Client: The target is a RelE/StbE family mRNA interferase toxin of a type II toxin-antitoxin system, from Candidatus Uhrbacteria.

Target sequence: MYVIVPSKRFRRQVKQLRKADSKLLDQLNGAIETLRLGKTLPRQNNDHSLMGSMRKFRECHIAPDWLLIYRKDEKVLLLELTATGTHTKLFD

Starting antibody Fv: VH: EVQLQESGAELMKPGASVKISCKATGYSFTSSNMEWIKQRPGHSLEWIGEINAGLEYSYYNEKVKGKVTFTADASSNTAYMQLSSLTSEDSAVYYCARLPPAEDYWGQGTTLTVSS VL: DIELTQSPATLSVTPGDSVSLSCRASQSISDNLHWYQQKSHESPRLLIKYASTLQSGIPSRFSGSGSGTDFTLSINSVETEDFGVYFCQQMKGVPFTFGGGTKLDIK

This is the structural model for those sequences.
């Protein structure tokens, strides 16, 4: 069981998502719950490490163009929710 | 079994504040949204807003901006709604609820009466 | 805000009649429409979610149809336990809104 730590950026982005697409937010919540329990995400989520200076972070696809950026600290069991959004919004 | 238990009926004077509680049992309420809904006598249901205690956000209906504050206590699985500067327009039954896409569960309702 | 208009406001019927309740949205909400029943002095109860999905424990005489802006709740052969007020609700996006309700009364 991981303790969830949402960033300020993530909280703002989730609020925007709730306004625009409640079903997608439910899919995001399901993925977060899977990660919180220490379980592996299904293959369709394409969960993988980011590259370069961001390699401590992971990304997964909640929908084809909707990402969750997160980091797990397994030593202290923290699940840091960094950001969520389209690839363009998150990376330019 | 999932249950939402609200605090008891309140009789309040104009200008006061009140805090309504909603205790969840049978699930972790921090993993989903808690909705707050108002129903005045003879009126339809009105969405007040929501809190997600786990993701640490709230969303308020613009109509209640400045009147309503949501808080939550994860250790007791309890959500709170505070109403301030009470008027007779605030007299209503207030529900906490879990709504679609989740299975629906409703509190029993808290009757608030504001009288002079 | 997305407005929901329910009609009729009141519908008086005899048990055994079949009825349809209308809910019209001010803009497309796709299938993001839910139907609730509220009996006197009770909390609402979900009947249909996403326009057409019947909830567990709800009698099969209830059904929902529609998409976009026009939605219908149908009750085939009304029973005495069905009298009460019916609300539609959209959850396409915030603020979530309810219709004004249709009261189903005994004739």
């Amino acid at each position: 069981m991981y303790v969830i730590v949402p960033s300020k950026r993530f909280r703002r982005q989730v609020k925007q998502l709730r306004k625009a697409d409640s079903k997608l937010l439910d899919q995001l919540n399901g993925a977060i719950e899977t990660l919180r329990l220490g379980k592996t995400l299904p293959r369709q989520n394409n969960d993988h490490s980011l590259m370069g200076s961001m390699r401590k972070f992971r990304e997964c696809h909640i929908a084809p163009d909707w990402l969750l950026i997160y980091r797990k600290d397994e030593k202290v069991l923290l699940l840091e929710l960094t950001a969520t959004g389209t690839h363009t919004k998150l990376f330019d | 079994e999932v249950q939402l238990q609200e605090s008891g009926a309140e009789l309040m004077k104009p200008g006061a504040s009140v805090k309504i509680s909603c205790k969840a049992t049978g699930y972790s309420f921090t993993s989903s949204n808690m909705e707050w809904i108002k129903q005045r006598p003879g009126h339809s249901l009105e969405w007040i807003g929501e809190i997600n205690a786990g993701l640490e956000y709230s969303y308020y209906n613009e109509k209640v901006k400045g009147k309503v504050t949501f808080t939550a206590d994860a250790s007791s699985n309890t959500a709170y709604m505070q109403l301030s500067s009470l008027t007779s327009e605030d007299s209503a039954v207030y529900y906490c609820a879990r709504l679609p896409p989740a299975e629906d569960y409703w509190g029993q309702g808290t009757t608030l009466t504001v009288s002079s | 805000d997305i407005e929901l208009t329910q009609s009729p406001a009141t519908l008086s019927v005899t048990p055994g009649d079949s009825v349809s309740l209308s809910c019209r949205a001010s803009q497309s909400i796709s299938d993001n429409l839910h139907w609730y029943q509220q009996k006197s002095h009770e909390s609402p109860r979900l009947l249909i979610k996403y326009a057409s999905t019947l909830q567990s424990g709800i009698p099969s005489r209830f059904s929902g149809s529609g998409s976009g802006t026009d939605f219908t709740l149908s009750i085939n052969s009304v029973e005495t336990e069905d009298f009460g007020v019916y609300f539609c609700q959209q959850m396409k996006g915030v603020p979530f809104t309810f219709g004004g309700g249709t009261k189903l009364d005994i004739k």

Consultant: Every structure and effect described here comes from computational prediction rather than measurement.

Client: Numbering each chain sequentially, with H: for heavy, L: for light and no prefix for the target, the first mutant changes H:Gly54 to Trp and H:Leu55 to Tyr in CDR-H2. The glycine grazes Ile4 and Pro6, and the leucine sits loosely near Phe10, Val14 and Ile32. What happens?

Consultant: The modelled interface improves greatly, making this the current lead. H:Trp54 lies against Asn29, Ile32 and Glu33. H:Tyr55 settles onto Phe10, Val14, Ile32 and Leu81 and hydrogen-bonds to Asn29. The larger side chains probably cover an underused hydrophobic patch, though their contributions cannot be separated.

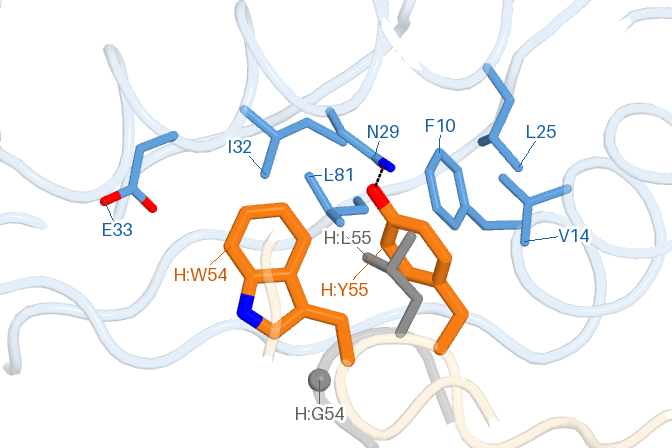
H:Gly54 to Trp and H:Leu55 to Tyr near Phe10, Val14, Asn29 and Ile32, with old side chains gray, new ones orange and target residues blue. The close-ups each come from a single predicted structure, whose polar contacts are dashed; the text follows the consensus of the predictions, so the two can differ.

Client: What about H:Ser31 to Leu with L:Met91 to Ser? Their side chains only brush Asn29 and Arg18, respectively.

Consultant: This pair is predicted to be advantageous and becomes the current lead. H:Leu31 rests on Asn29 and Ile32, while L:Ser91 skims Ser22. Extra nonpolar contact with the target helix may help, as may a smaller residue in CDR-L3.

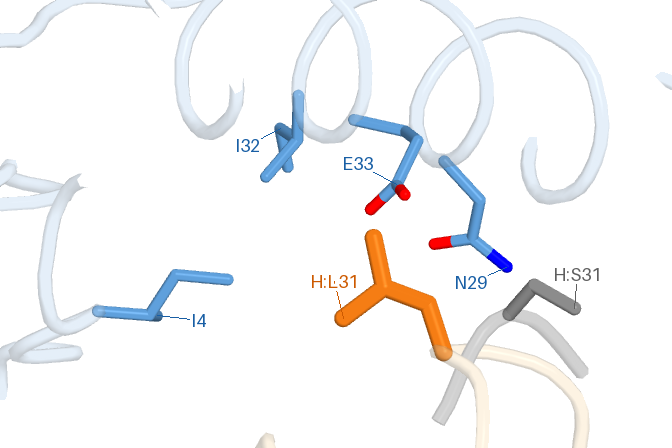
H:Ser31 to Leu beside Ile4, Asn29, Ile32 and Glu33.

Client: Next come H:Glu50 to Gln and L:Gly93 to Gln. The glutamate forms a salt bridge with Arg18, and the glycine lightly touches Arg18, Lys19 and Ser22.

Consultant: The modelled interface deteriorates severely, leaving no reliable placement from which to read contacts. Neutralizing a partner of Arg18 could be responsible, and so could crowding the glycine's position.

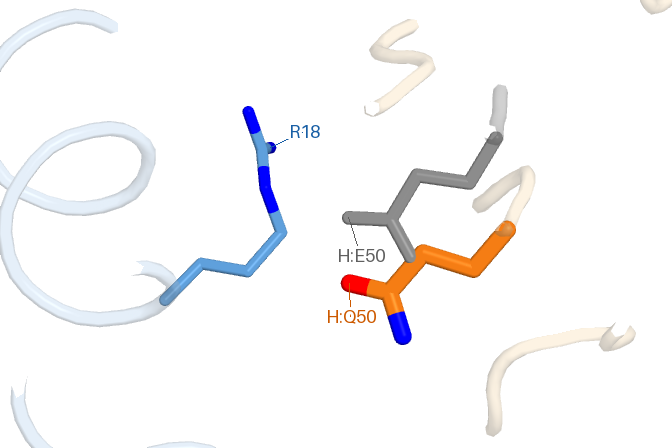
H:Glu50 to Gln with the target's Arg18.

Client: And H:Ser58 to Gly with L:Phe96 to Pro? The serine just reaches Lys15, while the ring lies against Arg18 and Ser22.

Consultant: That is predicted to be highly damaging, and the binding arrangement becomes uncertain. Glycine loosens a backbone and proline constrains it, so altered loop shape is a plausible cause.

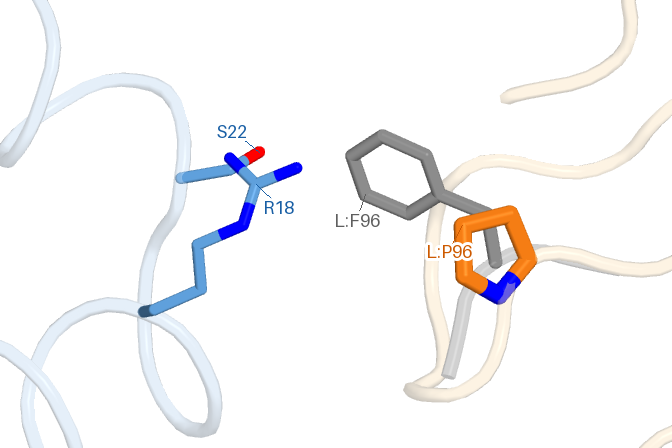
L:Phe96 to Pro near Arg18 and Ser22.

Client: Suppose we change H:Tyr55 to Phe and L:Tyr50 to Phe. The first covers the hydrophobic patch and hydrogen-bonds to Asn29; the second leans on Lys23.

Consultant: Both together are predicted to be tolerated, with little change, so the current lead stays. H:Phe55 loses Asn29 but keeps Phe10, Val14, Ile32 and Leu81, and L:Phe50 still meets Lys23. The rings appear to matter more than their hydroxyls.

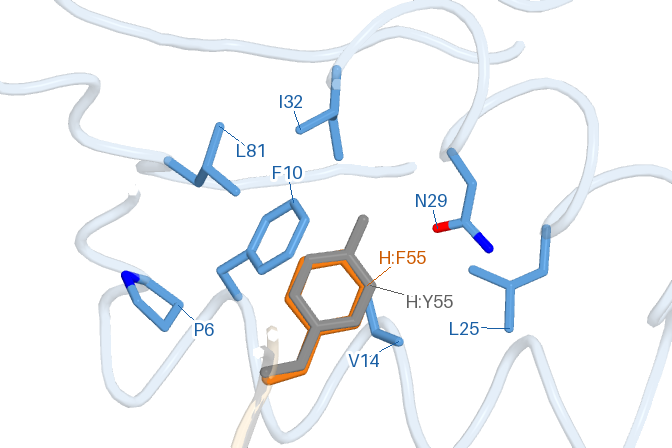
H:Tyr55 to Phe among Phe10, Val14, Asn29, Ile32 and Leu81.

Client: How about H:Asn33 to Arg and H:Pro101 to Ile? The asparagine contacts Arg18, and the CDR-H3 proline sits against Ser22, Lys23 and Asp26.

Consultant: The modelled interface deteriorates sharply. H:Arg33 forms a salt bridge with Asp26 but brings positive charge close to Arg18, which loses its bridge to H:Glu35. H:Ile101 keeps only Asp26. Repulsion and a poorer fit against the helix may both contribute.

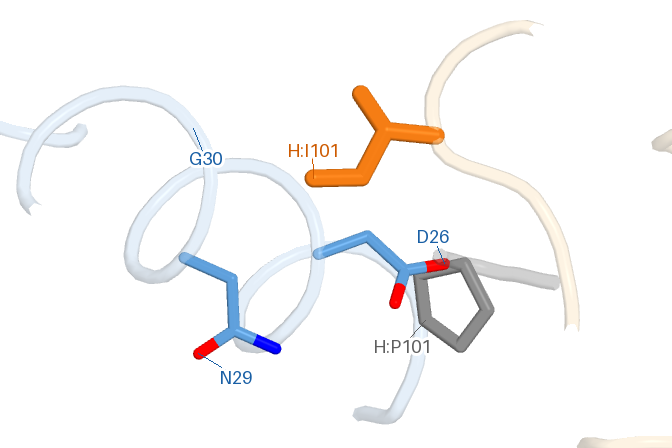
H:Pro101 to Ile near Asp26, Asn29 and Gly30, with the old binder superimposed on the new pose.

Client: Another mutant takes H:Pro101 to Gln, at that same helix contact, and L:Val94 to Asp. The valine touches Arg18 and Lys19 and makes a backbone hydrogen bond with Arg18.

Consultant: The predicted effect is damaging. H:Gln101 hardly reaches Asp26. L:Asp94 gains a salt bridge with Arg18, but H:Glu35 loses its own. The added acid may merely compete for the arginine, while the snug contacts of proline and valine are given up.

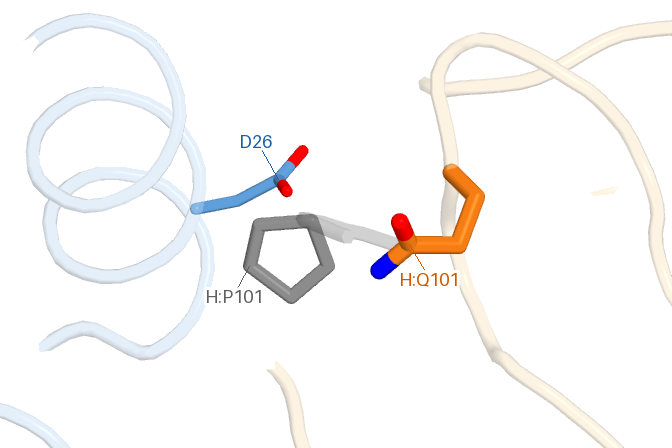
H:Pro101 to Gln beside Asp26, with the old binder superimposed on the new pose.

Client: What of H:Glu56 to Gln and L:Asp31 to Tyr? In the current lead, the glutamate grazes Arg11 and the aspartate forms a salt bridge with Lys23.

Consultant: Here the modelled interface deteriorates greatly. H:Gln56 remains marginal at Arg11, and L:Tyr31 offers Lys23 a hydrogen bond without a charge. Losing that salt bridge is the likelier cause, although the substitutions come together.

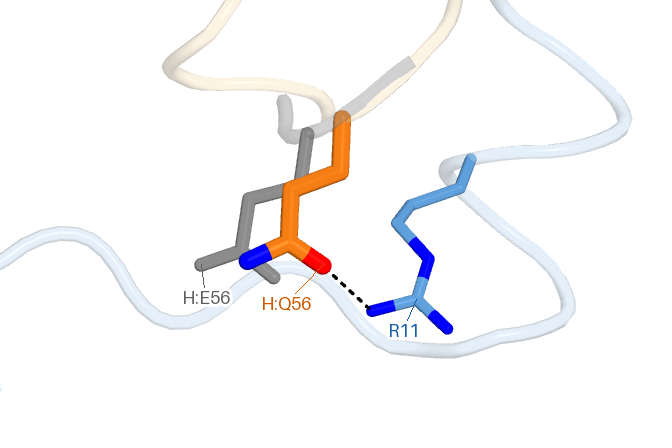
H:Glu56 to Gln with the target's Arg11.

Client: Now consider H:Leu31 to Phe and L:Ser91 to Ile. The leucine rests on Asn29 and Ile32, and the serine skims Ser22.

Consultant: They are predicted to be damaging. H:Phe31 additionally reaches Ile4, Glu33 and Arg36, yet H:Tyr55 comes away from Asn29, Ile32 and Leu81. L:Ile91 adds no real contact. The new ring may gain its surface at the tyrosine's expense.

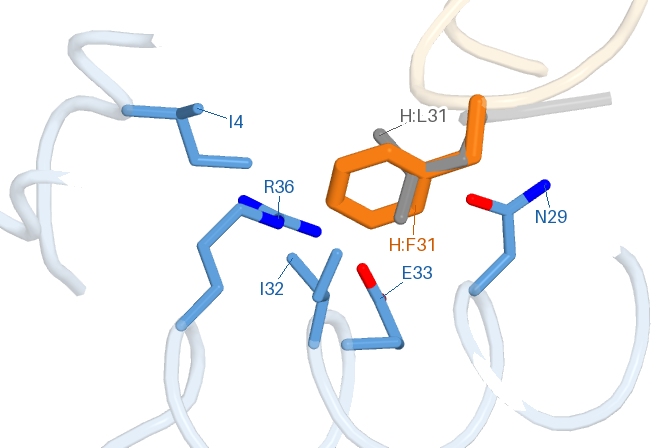
H:Leu31 to Phe among Ile4, Asn29, Ile32, Glu33 and Arg36.

Client: What follows from H:Tyr55 to Trp and L:Val94 to Pro? The tyrosine occupies the hydrophobic patch, and the valine meets Arg18 and Lys19.

Consultant: The modelled interface deteriorates. H:Trp55 keeps the patch and the Asn29 hydrogen bond, and extends to Ile4 and Pro6. L:Pro94, lacking a backbone NH, loses the bond to Arg18, and nearby L:Lys92 loses its bonds to Ala20 and Ser22. Disturbance of CDR-L3 may be the cost, but tryptophan is not cleared.

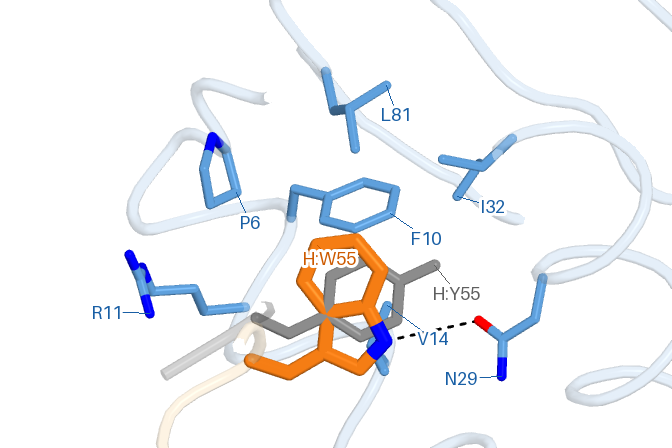
H:Tyr55 to Trp among Pro6, Phe10, Val14, Asn29, Ile32 and Leu81.

Client: And H:Ser32 to Tyr with H:Ser58 to Pro? These serines make only glancing contact with Asn29 and Lys15, respectively.

Consultant: This mutant is predicted to be damaging. H:Tyr32 scarcely meets Asp26, and H:Pro58 has no consistent partner. H:Tyr55 shifts toward Arg11 and loses Phe10 and Asn29, suggesting that the substitutions unsettle CDR-H2.

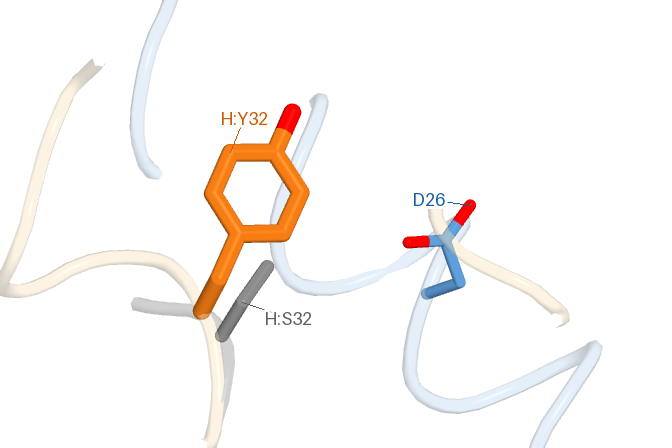
H:Ser32 to Tyr near Asp26.

Client: Next are H:Trp54 to Val and H:Leu99 to Ile. In the current lead, the tryptophan rests on Ile4, and the leucine has no lasting target contact.

Consultant: A large improvement appears in the modelled interface, and this becomes the current lead. H:Val54 keeps Ile4, H:Phe29 now meets Ile4 and Arg36, and H:Tyr57 gains Arg18, though H:Tyr55 loses Leu81. Valine may leave room for H:Phe29. H:Ile99 still has no steady contact, so any contribution from it is probably indirect.

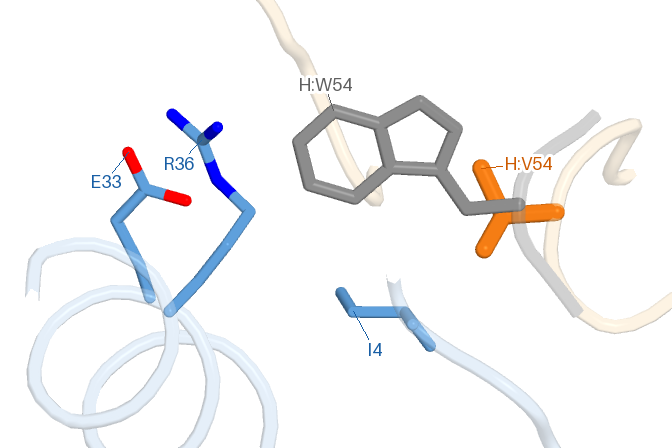
H:Trp54 to Val near Ile4, Glu33 and Arg36.

Client: How do H:Phe29 to Ile and H:Asn33 to Asp fare? The ring contacts Ile4 and Arg36, and the asparagine now only brushes Arg18.

Consultant: They are predicted to be severely damaging. H:Asp33 forms a salt bridge with Arg18, but H:Ile29 falls out of contact and H:Leu31 leaves Asn29 and Ile32. The added charge apparently cannot offset a disturbed CDR-H1.

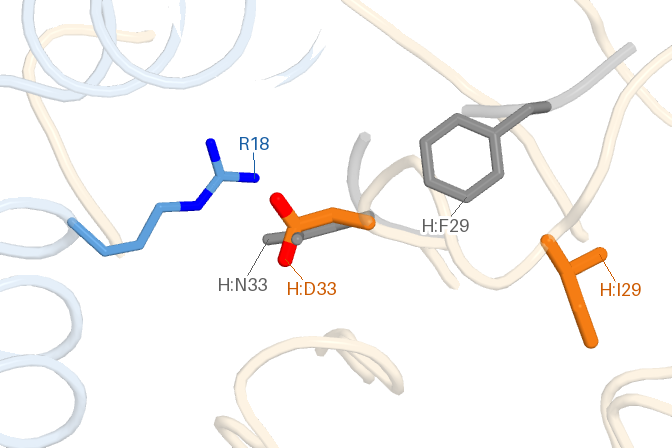
H:Phe29 to Ile and H:Asn33 to Asp, shown with Arg18 and with the old binder superimposed on the new pose.

Client: What about H:Tyr55 to Ser and L:Asp31 to His? The tyrosine contacts Phe10, Val14 and Asn29, and the aspartate pairs with Lys23.

Consultant: The modelled interface deteriorates so far that no dependable pose emerges. Serine is probably too small to cover the patch, and mostly neutral histidine is a poor partner for lysine. Either loss could account for the result.

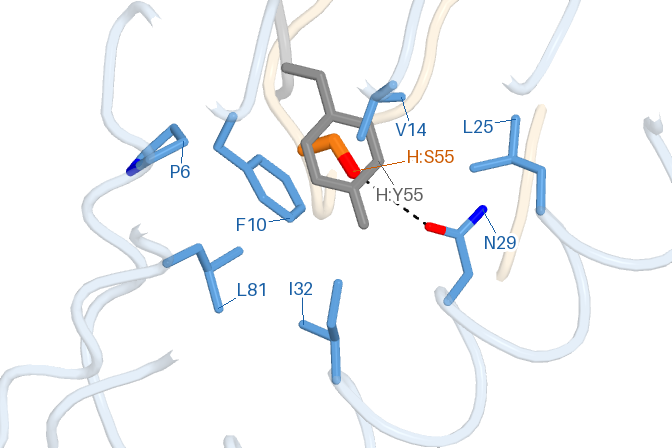
H:Tyr55 to Ser among Phe10, Val14, Asn29, Ile32 and Leu81.

Client: And H:Glu56 to Gln with L:Phe96 to Ser? The glutamate now forms a salt bridge with Arg11, and the ring lies against Arg18 and Ser22.

Consultant: This is predicted to be tolerated, about level with the current lead, which stays. H:Gln56 hydrogen-bonds to Arg11, L:Ser96 has no steady contact, and H:Glu35 loses its bridge to Arg18. The contacts do not explain why these losses cost so little. Although the background differs, the result points toward L:Asp31 to Tyr as the trouble in the earlier H:Gln56 mutant, and suggests that losing the ring alone does not explain the L:Pro96 mutant.

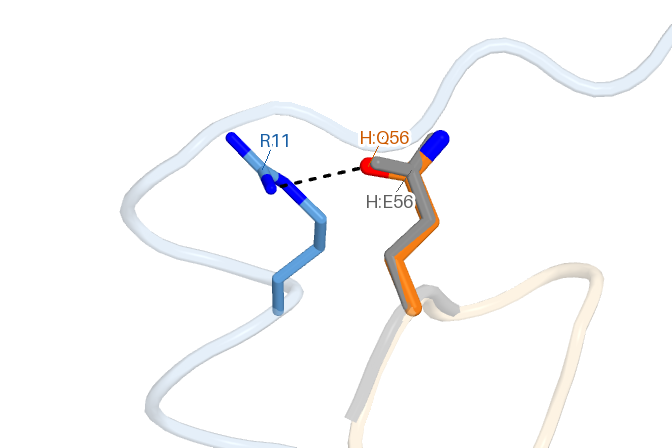
H:Glu56 to Gln beside Arg11.

Client: Which design is best overall?

Consultant: The one carrying H:Ser31 to Leu, H:Gly54 to Val, H:Leu55 to Tyr, H:Leu99 to Ile and L:Met91 to Ser. Its interface is confidently modelled and predicted to be far better than the starting one.

Final sequence: VH: EVQLQESGAELMKPGASVKISCKATGYSFTLSNMEWIKQRPGHSLEWIGEINAVYEYSYYNEKVKGKVTFTADASSNTAYMQLSSLTSEDSAVYYCARIPPAEDYWGQGTTLTVSS VL: DIELTQSPATLSVTPGDSVSLSCRASQSISDNLHWYQQKSHESPRLLIKYASTLQSGIPSRFSGSGSGTDFTLSINSVETEDFGVYFCQQSKGVPFTFGGGTKLDIK

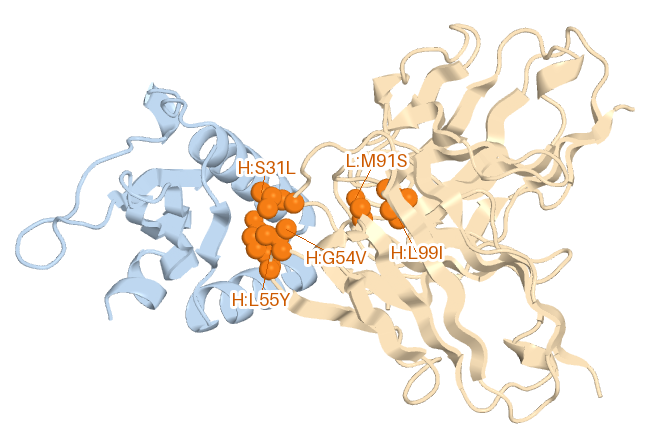
The whole final complex, with the target pale blue, the binder pale orange and side chains that differ from the start as orange spheres.

Client: So what does this target want from a binder?

Consultant: The predictions favor nonpolar coverage alongside well-placed acids. They prefer an aromatic ring at H:55, tyrosine or phenylalanine, over Phe10 and Val14, with moderately sized H:Leu31 on Asn29 and Ile32, and compact H:Val54 joining H:Phe29 at Ile4. H:Tyr57 and H:Tyr59 lie along the helix bearing Lys15 and Arg18, while H:Pro101 fits against Ser22 and Asp26, and L:Val94 against Arg18 and Lys19.

They also favor keeping H:Glu50 at Arg18, where H:Glu35 joins it, and L:Asp31 at Lys23. The charge of H:Glu56 and the ring of L:Phe96 seem more negotiable. Since the substitutions come in pairs, these assignments remain inferences. The changes to avoid appear to be further charges of either sign around Arg18, new prolines in CDR-H2 or CDR-L3, and bulk that gains contacts by displacing H:Tyr55.